A tryptophan on a strand, with a glutamate close by on the neighbouring stretch of the same sheet, gives this site its character: a broad aromatic surface beside a negative charge. The target is a DUF1508 domain-containing protein from Microbacteriaceae, and the binder is a minibinder of 93 residues. Every structure and every change in binding described here is the output of a computational model; nothing was measured in a laboratory.

Target sequence: MSHSQHFYLIENGHGRWIIRHQITDVMAGSVLRTAGGFRLKNENARTVGNFPTIEAALEGLYSTV

Starting binder sequence: MKKYYYEAYANAPDDGGAGLNLSNYGAEGEPELLLRRPISSDIEVHLFRLSPSLFMIAVFDEKERRVSRRLWFDEEIAKADFEKRVAEVEAAQ

Predicted structure:
Amino acid sequence: MSHSQHFYLIENGHGRWIIRHQITDVMAGSVLRTAGGFRLKNENARTVGNFPTIEAALEGLYSTV
Amino acid sequence: MKKYYYEAYANAPDDGGAGLNLSNYGAEGEPELLLRRPISSDIEVHLFRLSPSLFMIAVFDEKERRVSRRLWFDEEIAKADFEKRVAEVEAAQ
Repeated sequence: MSHSQHFYLIENGHGRWIIRHQITDVMAGSVLRTAGGFRLKNENARTVGNFPTIEAALEGLYSTV
Repeated sequence: MKKYYYEAYANAPDDGGAGLNLSNYGAEGEPELLLRRPISSDIEVHLFRLSPSLFMIAVFDEKERRVSRRLWFDEEIAKADFEKRVAEVEAAQ
């Protein structure tokens, strides 16, 4: 599957990532490793949810407007 | 295999080693090295596959004692970004 609007993650501390848009490099959210998985926050620093994998967290971000 | 590849993924400090579990990606605990580019005696750029759909670009900088890591979700995009990162690092030398 190809994707032109997907994101990449940059490590920003131990167990912490910043999500950026792959084309614009604009920050789109963040991911934090927790004991139970990965906590996703969107670009407004609002928690979207907790996810079992980084991939699932990114799918959670696609689900937000 | 340098430990910092695992510390960025494998540990949350608050859990005494309950960091990123590579089994969550379908991997057995060691990333697959796809590409490696030595730039200088202090700097290397690596591309790893962590799972079928998760890829990591790591830039080692021994002089600054730093590692930067970036994750991608498509192999071809990750390979393209790998070459871009190599070019950026080379230009900065």

The tryptophan is the target's Trp17 and the glutamate is its Glu11. Glu11 belongs to a strand that also offers Tyr8, Leu9 and Ile10, and beyond it a helix contributes Ile54, Glu55 and Leu58. The starting binder lays its fourth strand along the target's strand. There, binder Arg69 pairs with Glu11 through both backbone hydrogen bonds and a salt bridge, Arg70 rests against Tyr8, Leu71 pairs with the backbone of Leu9 and also touches Trp17, and Trp72 covers Tyr8 and Gln22. Just after the strand, Phe73 sits among Leu9, Ile54, Glu55 and Leu58. Two other binder loops add Tyr25, against Ile54, and Ser53, hydrogen-bonded to Glu55. Each step below alters the current lead, meaning the best design so far, and is compared with it.

The first step makes three swaps in the binder: p.Glu7Asp in a loop, and p.Arg69Ala and p.Arg70Asn side by side on strand 4. Predicted binding is weaker, so the starting design remains the current lead. Glu7 has no lasting contact with the target, but Arg69 holds Glu11 by charge and Arg70 lies on Tyr8. With the swaps in place the model cannot settle on a reliable arrangement, so no new contacts can be read. A likely reason is that alanine and asparagine are short and uncharged, leaving Glu11 without its positive partner, though the three swaps cannot be separated.

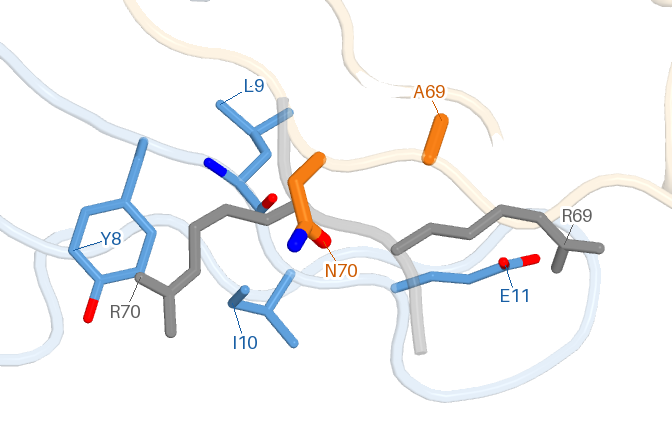
Close-up of p.Arg69Ala and p.Arg70Asn beside target residues Tyr8, Leu9, Ile10 and Glu11, with the old side chains in gray, the new ones in orange and the target's residues in blue. In every panel, a dashed line is a polar contact in that particular model; the text goes by what most predictions agree on, which may be fewer bonds.

The second step pairs p.Arg70Glu, on strand 4, with p.Asp74Glu, in the loop that follows. It is predicted to weaken binding, and the current lead is unchanged. Arg70 spreads its long side chain over the target's Tyr8, while Asp74 has no steady partner at this stage. The model again gives no dependable placement for the new residues. Glutamate is shorter than arginine and reverses its charge, which may suit this strand poorly, but p.Asp74Glu came along with it and could share the blame.

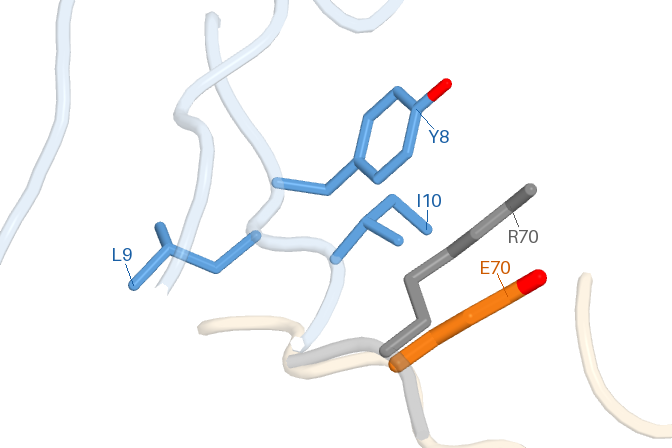
Close-up of p.Arg70Glu with target residues Tyr8, Leu9 and Ile10.

Step three is a single swap, p.Asp81Gln, in the binder's helix 1. Predicted binding is much stronger, and this design becomes the current lead. Neither the old aspartate nor the new glutamine has a steady contact with the target. The one gain recorded is elsewhere, where binder Tyr25 now hydrogen-bonds to the target's Glu11. The swap removes a negative charge, but the contacts do not show how a change at position 81 would produce so large an effect.

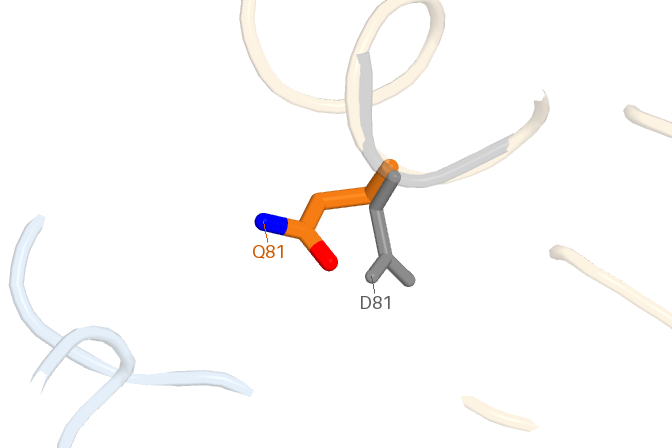
Close-up of p.Asp81Gln, a position with no target residue near enough to be drawn.

Step four tests p.Phe73Tyr, in the loop after strand 4. Binding is predicted to weaken greatly, so the lead with Gln81 stays. In that lead, Phe73 nestles among the target's Ser4, Leu9, Ile54, Glu55 and Leu58. Tyr73 keeps all of these neighbours except Ile54, yet the whole pose shifts: Ser53 loses its hydrogen bond to Glu55, and Ile77 picks up a contact with Gln22. Tyrosine is phenylalanine plus a hydroxyl, so the probable trouble is a polar group placed in a largely greasy pocket.

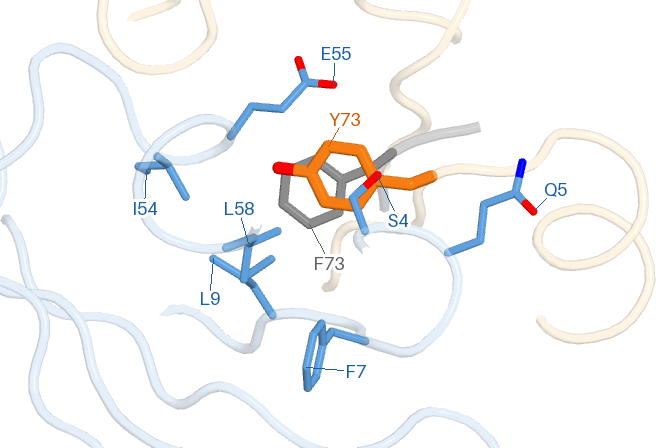
Close-up of p.Phe73Tyr among target residues Ser4, Gln5, Phe7, Leu9, Ile54, Glu55 and Leu58.

The same position is tried again in step five, this time with p.Phe73His. Here too predicted binding is much weaker, and the current lead holds. The phenylalanine's five neighbours are as before, but with histidine the model finds no arrangement it trusts. Histidine is aromatic like phenylalanine but smaller and more polar, which may make it a poor filler beside Leu9, Ile54 and Leu58.

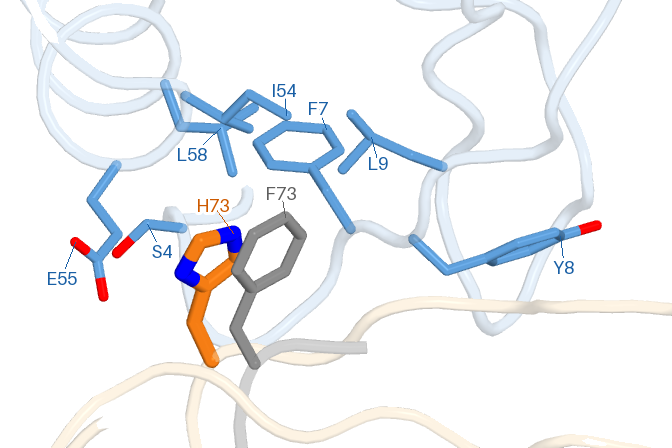
Close-up of p.Phe73His with target residues Ser4, Phe7, Tyr8, Leu9, Ile54, Glu55 and Leu58.

Step six combines p.Asn24Gln, in a binder loop, with p.Arg69Phe on strand 4. The model expects much weaker binding, and the lead is not replaced. Asn24 only grazes the target's His14, Trp17, Arg33 and Phe38, whereas Arg69 makes the salt bridge and backbone hydrogen bonds to Glu11. Neither new residue is placed reliably. Phenylalanine can offer an aromatic face but no positive charge for Glu11, a plausible cause of the loss, although p.Asn24Gln was not tested apart from it.

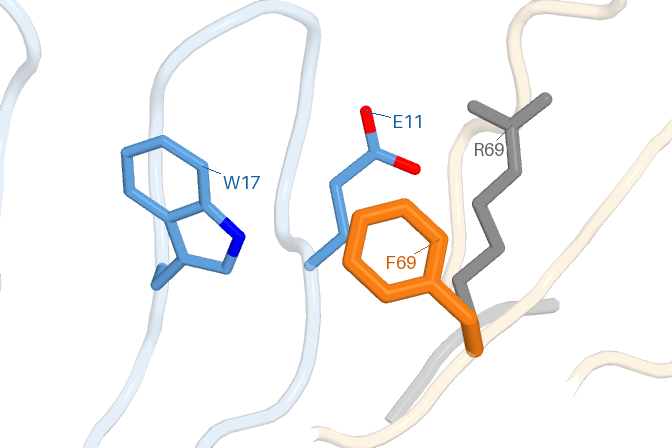
Close-up of p.Arg69Phe with target residues Glu11 and Trp17.

Step seven changes two loop residues, p.Tyr25Gln and p.Phe73Asp. Predicted binding drops by a large margin, and the current lead survives. Tyr25 lies against the target's Trp17 and hydrogen-bonds to Glu11; Phe73 fills its pocket by the helix. Both swaps take away an aromatic ring, and the model can no longer place either residue with assurance. Aspartate also brings a negative charge near the target's Glu55, which would be expected to hurt, but the pair cannot be divided into separate effects.

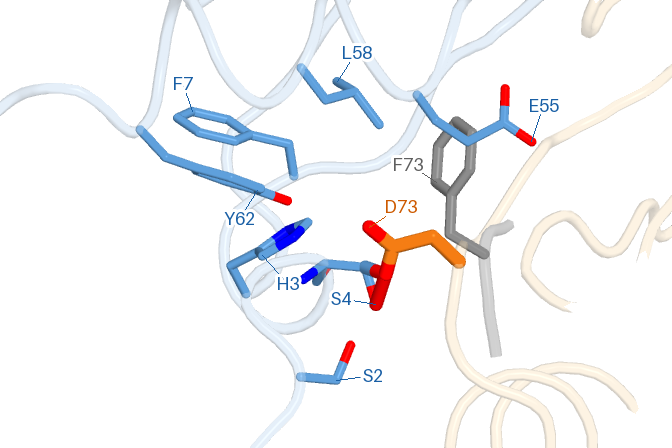
Close-up of p.Phe73Asp with target residues Ser2, His3, Ser4, Phe7, Glu55, Leu58 and Tyr62.

Step eight isolates position 69 with p.Arg69Glu. This swap is predicted to weaken binding, and the lead stays as it was. It is an instructive case because much of the old contact remains: Glu69 still pairs with the backbone of Glu11 and still lies against it. What goes is the salt bridge, replaced by two negative charges close together, and Tyr25 also loses its hydrogen bond to Glu11. Repulsion between like charges is the simplest explanation.

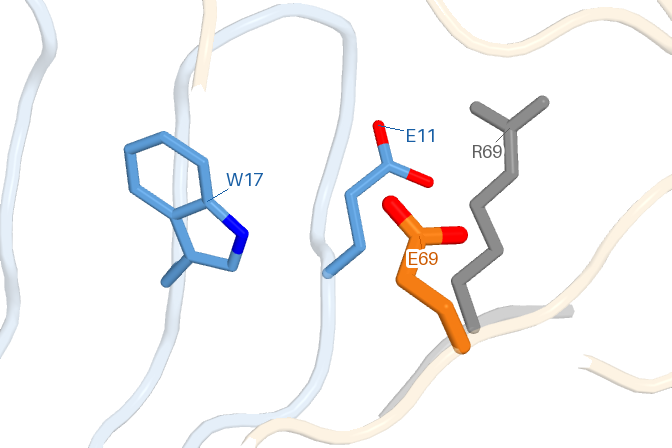
Close-up of p.Arg69Glu with target residues Glu11 and Trp17.

Step nine makes two neighbouring swaps on strand 4, p.Leu71Met and p.Trp72Phe. Predicted binding is weaker, and the current lead is kept. Met71 retains the backbone pairing with Leu9 and the contact with Trp17, and even reaches Ile54. Phe72 still covers Tyr8, as Trp72 does in the lead. The listed contacts therefore do not account for the loss; the smaller ring at position 72 may cover less surface, but that is only a guess.

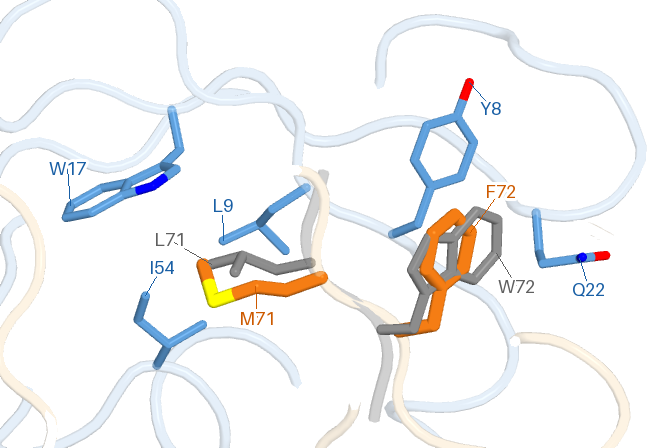
Close-up of p.Leu71Met and p.Trp72Phe with target residues Tyr8, Leu9, Trp17, Gln22 and Ile54.

Step ten brings together p.Tyr25Leu, p.Leu71Val and p.Phe73Tyr. Binding is predicted to be much weaker, and the lead does not change. All three positions touch the target in the lead: Tyr25 at Glu11 and Trp17, Leu71 at Leu9 and Trp17, and Phe73 in the pocket by the helix. After the swaps, none is placed reliably. Because p.Phe73Tyr alone already gave a large predicted loss, it may well explain much of this one, while the shares of the other two remain unknown.

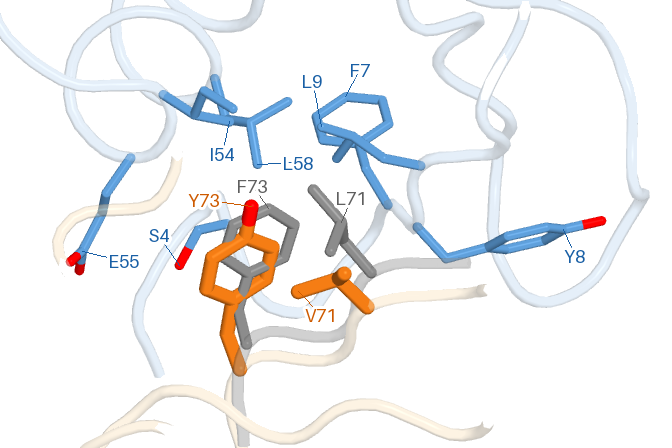
Close-up of p.Phe73Tyr and p.Leu71Val with target residues Ser4, Phe7, Tyr8, Leu9, Ile54, Glu55 and Leu58.

Step eleven joins p.Ala12Glu and p.Tyr25Leu, both in loops, with p.Arg69Tyr on strand 4. The result is a much weaker predicted binder, and the same lead goes forward. Ala12 had only a passing contact with His14, and Glu12 has no steady one. Leu25 still lies on Trp17 but no longer hydrogen-bonds to Glu11. Tyr69 touches both Glu11 and Trp17 and hydrogen-bonds to the latter, yet the salt bridge and the backbone pairing are gone. The new aromatic contact apparently does not make up for the lost charge pairing, though three swaps share the result.

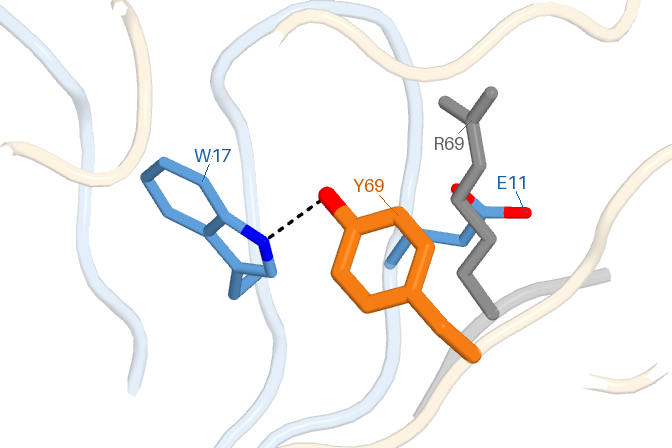
Close-up of p.Arg69Tyr with target residues Glu11 and Trp17.

Step twelve swaps p.Trp72His at the end of strand 4 and p.Asp74Ser in the loop beyond. Predicted binding is stronger, and this design is the new current lead. His72 stays against Tyr8, as the tryptophan did, and adds a hydrogen bond to the target's Gln22. Ser74 keeps the contact with Gln5 that Asp74 has in the previous lead. Histidine offers both a ring for Tyr8 and a polar group for Gln22, which probably helps, but the removal of a negative charge at position 74 may contribute too.

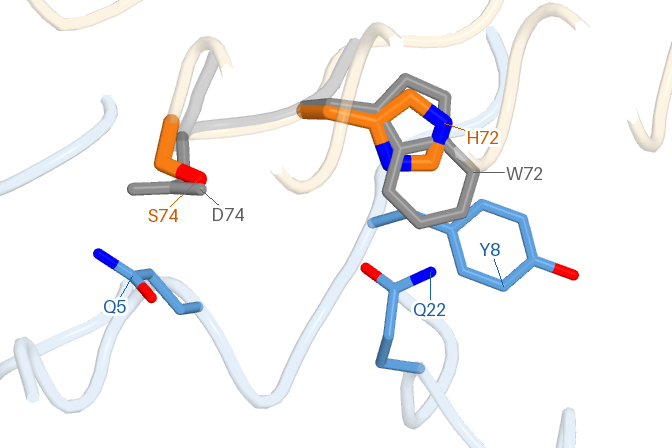
Close-up of p.Trp72His and p.Asp74Ser with target residues Gln5, Tyr8 and Gln22.

Step thirteen is the small swap p.Ser53Thr, in a binder loop. Predicted binding is essentially unchanged, so the current lead is retained. Ser53 hydrogen-bonds to the target's Glu55, and Thr53 does the same. The two side chains share a hydroxyl, and the extra methyl group seems to matter little here.

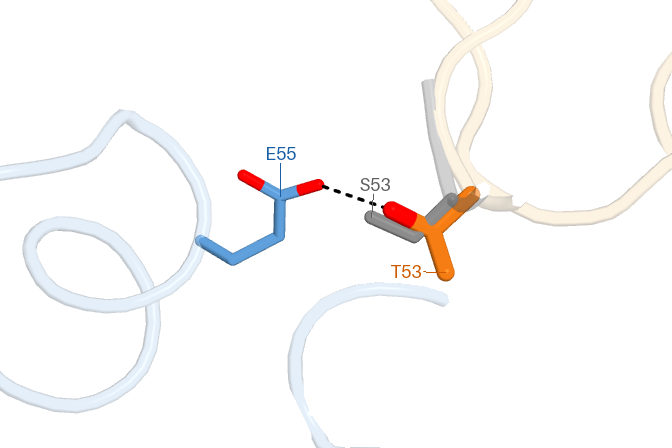
Close-up of p.Ser53Thr with target residue Glu55.

Step fourteen combines p.Ala8Gly, p.Phe73Met and p.Glu76Lys, the first two in loops and the third in helix 1. The trio is predicted to strengthen binding, and it becomes the current lead. Positions 8 and 76 have no steady target contact before or after. Met73 keeps Ser4, Glu55 and Leu58, gives up Leu9 and Ile54, and gains Gln5. Methionine is flexible and nonpolar, so it can plausibly fill this pocket without the polar groups of tyrosine or histidine. Still, the gain belongs to three swaps together, one of which turns a negative charge into a positive one.

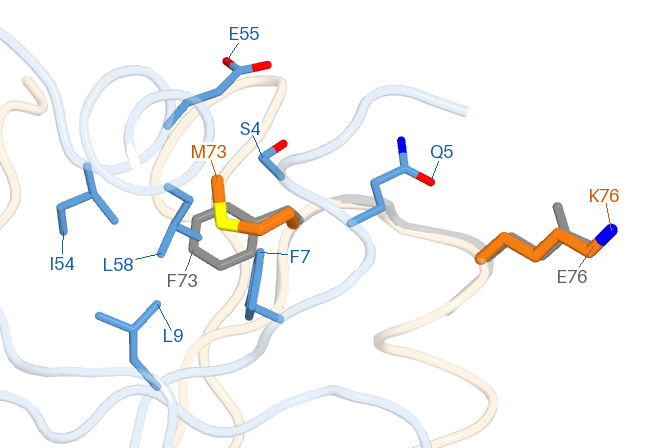
Close-up of p.Phe73Met and p.Glu76Lys with target residues Ser4, Gln5, Phe7, Leu9, Ile54, Glu55 and Leu58.

Step fifteen alters the loop around Tyr25 with p.Asn24Ala and p.Gly26Met. Predicted binding is weaker, and the lead with Met73 stands. Asn24 and Gly26 have only light contact with the target, and the new residues gain nothing lasting. The cost falls on their neighbours as the pose shifts: Ser23 loses the hydrogen bond from its backbone to Arg33, and Tyr25 loses both Glu11 and Trp17. A bulky methionine in place of glycine may push the loop out of position, though p.Asn24Ala could also play a part.

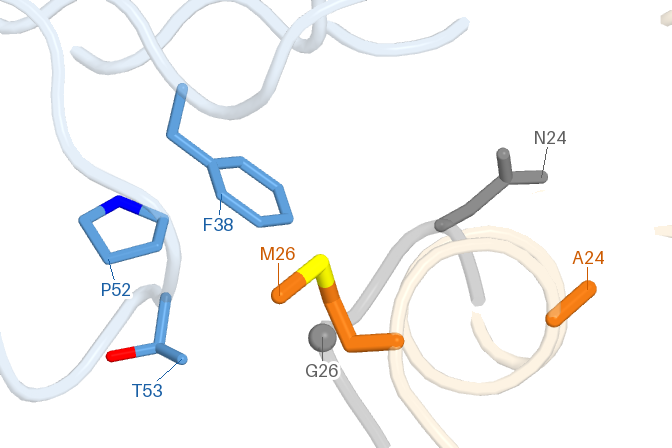
Close-up of p.Asn24Ala and p.Gly26Met with target residues Phe38, Pro52 and Thr53, the old binder being laid onto the new pose.

Step sixteen sets p.Asn24Asp in a loop, p.Leu54Phe on strand 3 and p.Met73Ser in the loop after strand 4. The model sees about the same binding, so the current lead is not replaced. Asp24 forms a salt bridge with Arg33 and touches Trp17 and Phe38, and Phe54 reaches Ile54, Glu55 and Leu58. Against that, Ser73 keeps only Ser4, Ser23 loses its backbone hydrogen bond to Arg33, and Leu71 leaves Trp17. Tyr25 moves to Ile54 and hydrogen-bonds to Trp17, while Arg70 comes close to the like charge of Arg20. Gains and losses seem to offset each other, with the large Phe54 perhaps covering for the small Ser73.

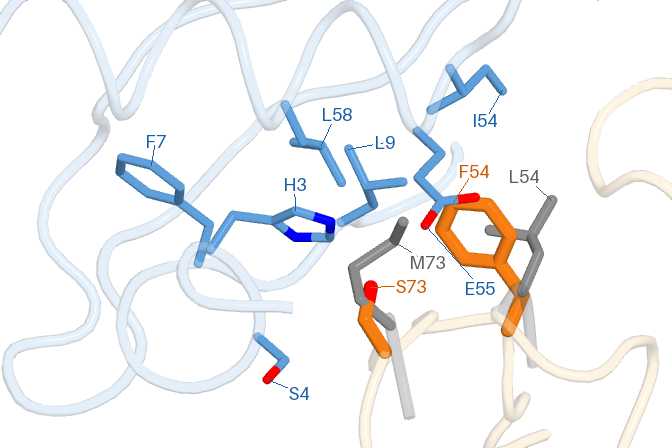
Close-up of p.Met73Ser and p.Leu54Phe with target residues His3, Ser4, Phe7, Leu9, Ile54, Glu55 and Leu58.

The best design overall is therefore the one from step fourteen. It carries p.Ala8Gly, p.Trp72His, p.Phe73Met, p.Asp74Ser, p.Glu76Lys and p.Asp81Gln, and its predicted binding is much stronger than that of the starting design.

Final binder sequence: MKKYYYEGYANAPDDGGAGLNLSNYGAEGEPELLLRRPISSDIEVHLFRLSPSLFMIAVFDEKERRVSRRLHMSEKIAKAQFEKRVAEVEAAQ

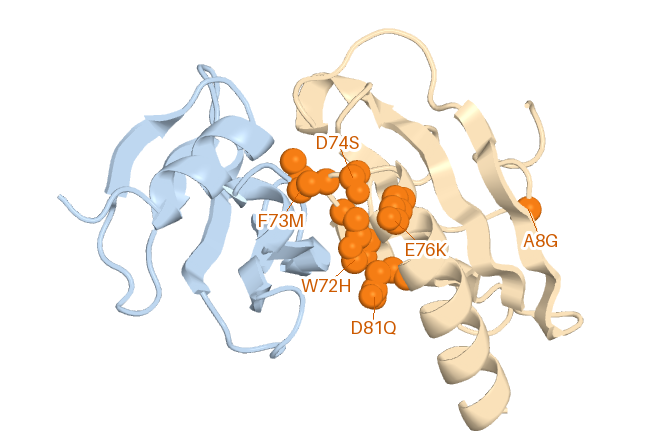
The whole final complex, with the target in pale blue, the binder in pale orange and the side chains that differ from the start shown as orange spheres.

Taken together, the predictions favor a binder strand that pairs with the target's strand at Leu9 and Glu11 and carries a positive charge opposite Glu11. Arginine at position 69 is the best supported choice: p.Arg69Glu alone weakens predicted binding, and alanine, phenylalanine and tyrosine all appear in losing combinations. Negative charge facing Glu11 is best avoided, and the final design still has Asp15 near it, a feature no step tested. Arginine at position 70 and leucine at 71 are also favored, less firmly, because their replacements were always tried with other swaps.

At position 72 the target seems to want a ring against Tyr8 that can also hydrogen-bond to Gln22, as histidine does. The pocket by Ser4, Glu55 and Leu58 favors a sizeable nonpolar side chain at position 73. Methionine is in the best design and phenylalanine served earlier leads, while tyrosine and histidine each cost a great deal alone. Serine held level only beside p.Leu54Phe and p.Asn24Asp, so it is no clear exception.

In the loops, Tyr25 suits Trp17 and Glu11, and every combination that replaced it lost heavily, though none tested it alone. A small hydroxyl residue at position 53, serine or threonine, serves Glu55 equally well. Bulk at Gly26 looks risky. Finally, p.Asp81Gln is a reminder that a swap far from any contact can carry a large predicted gain that the interface itself does not explain.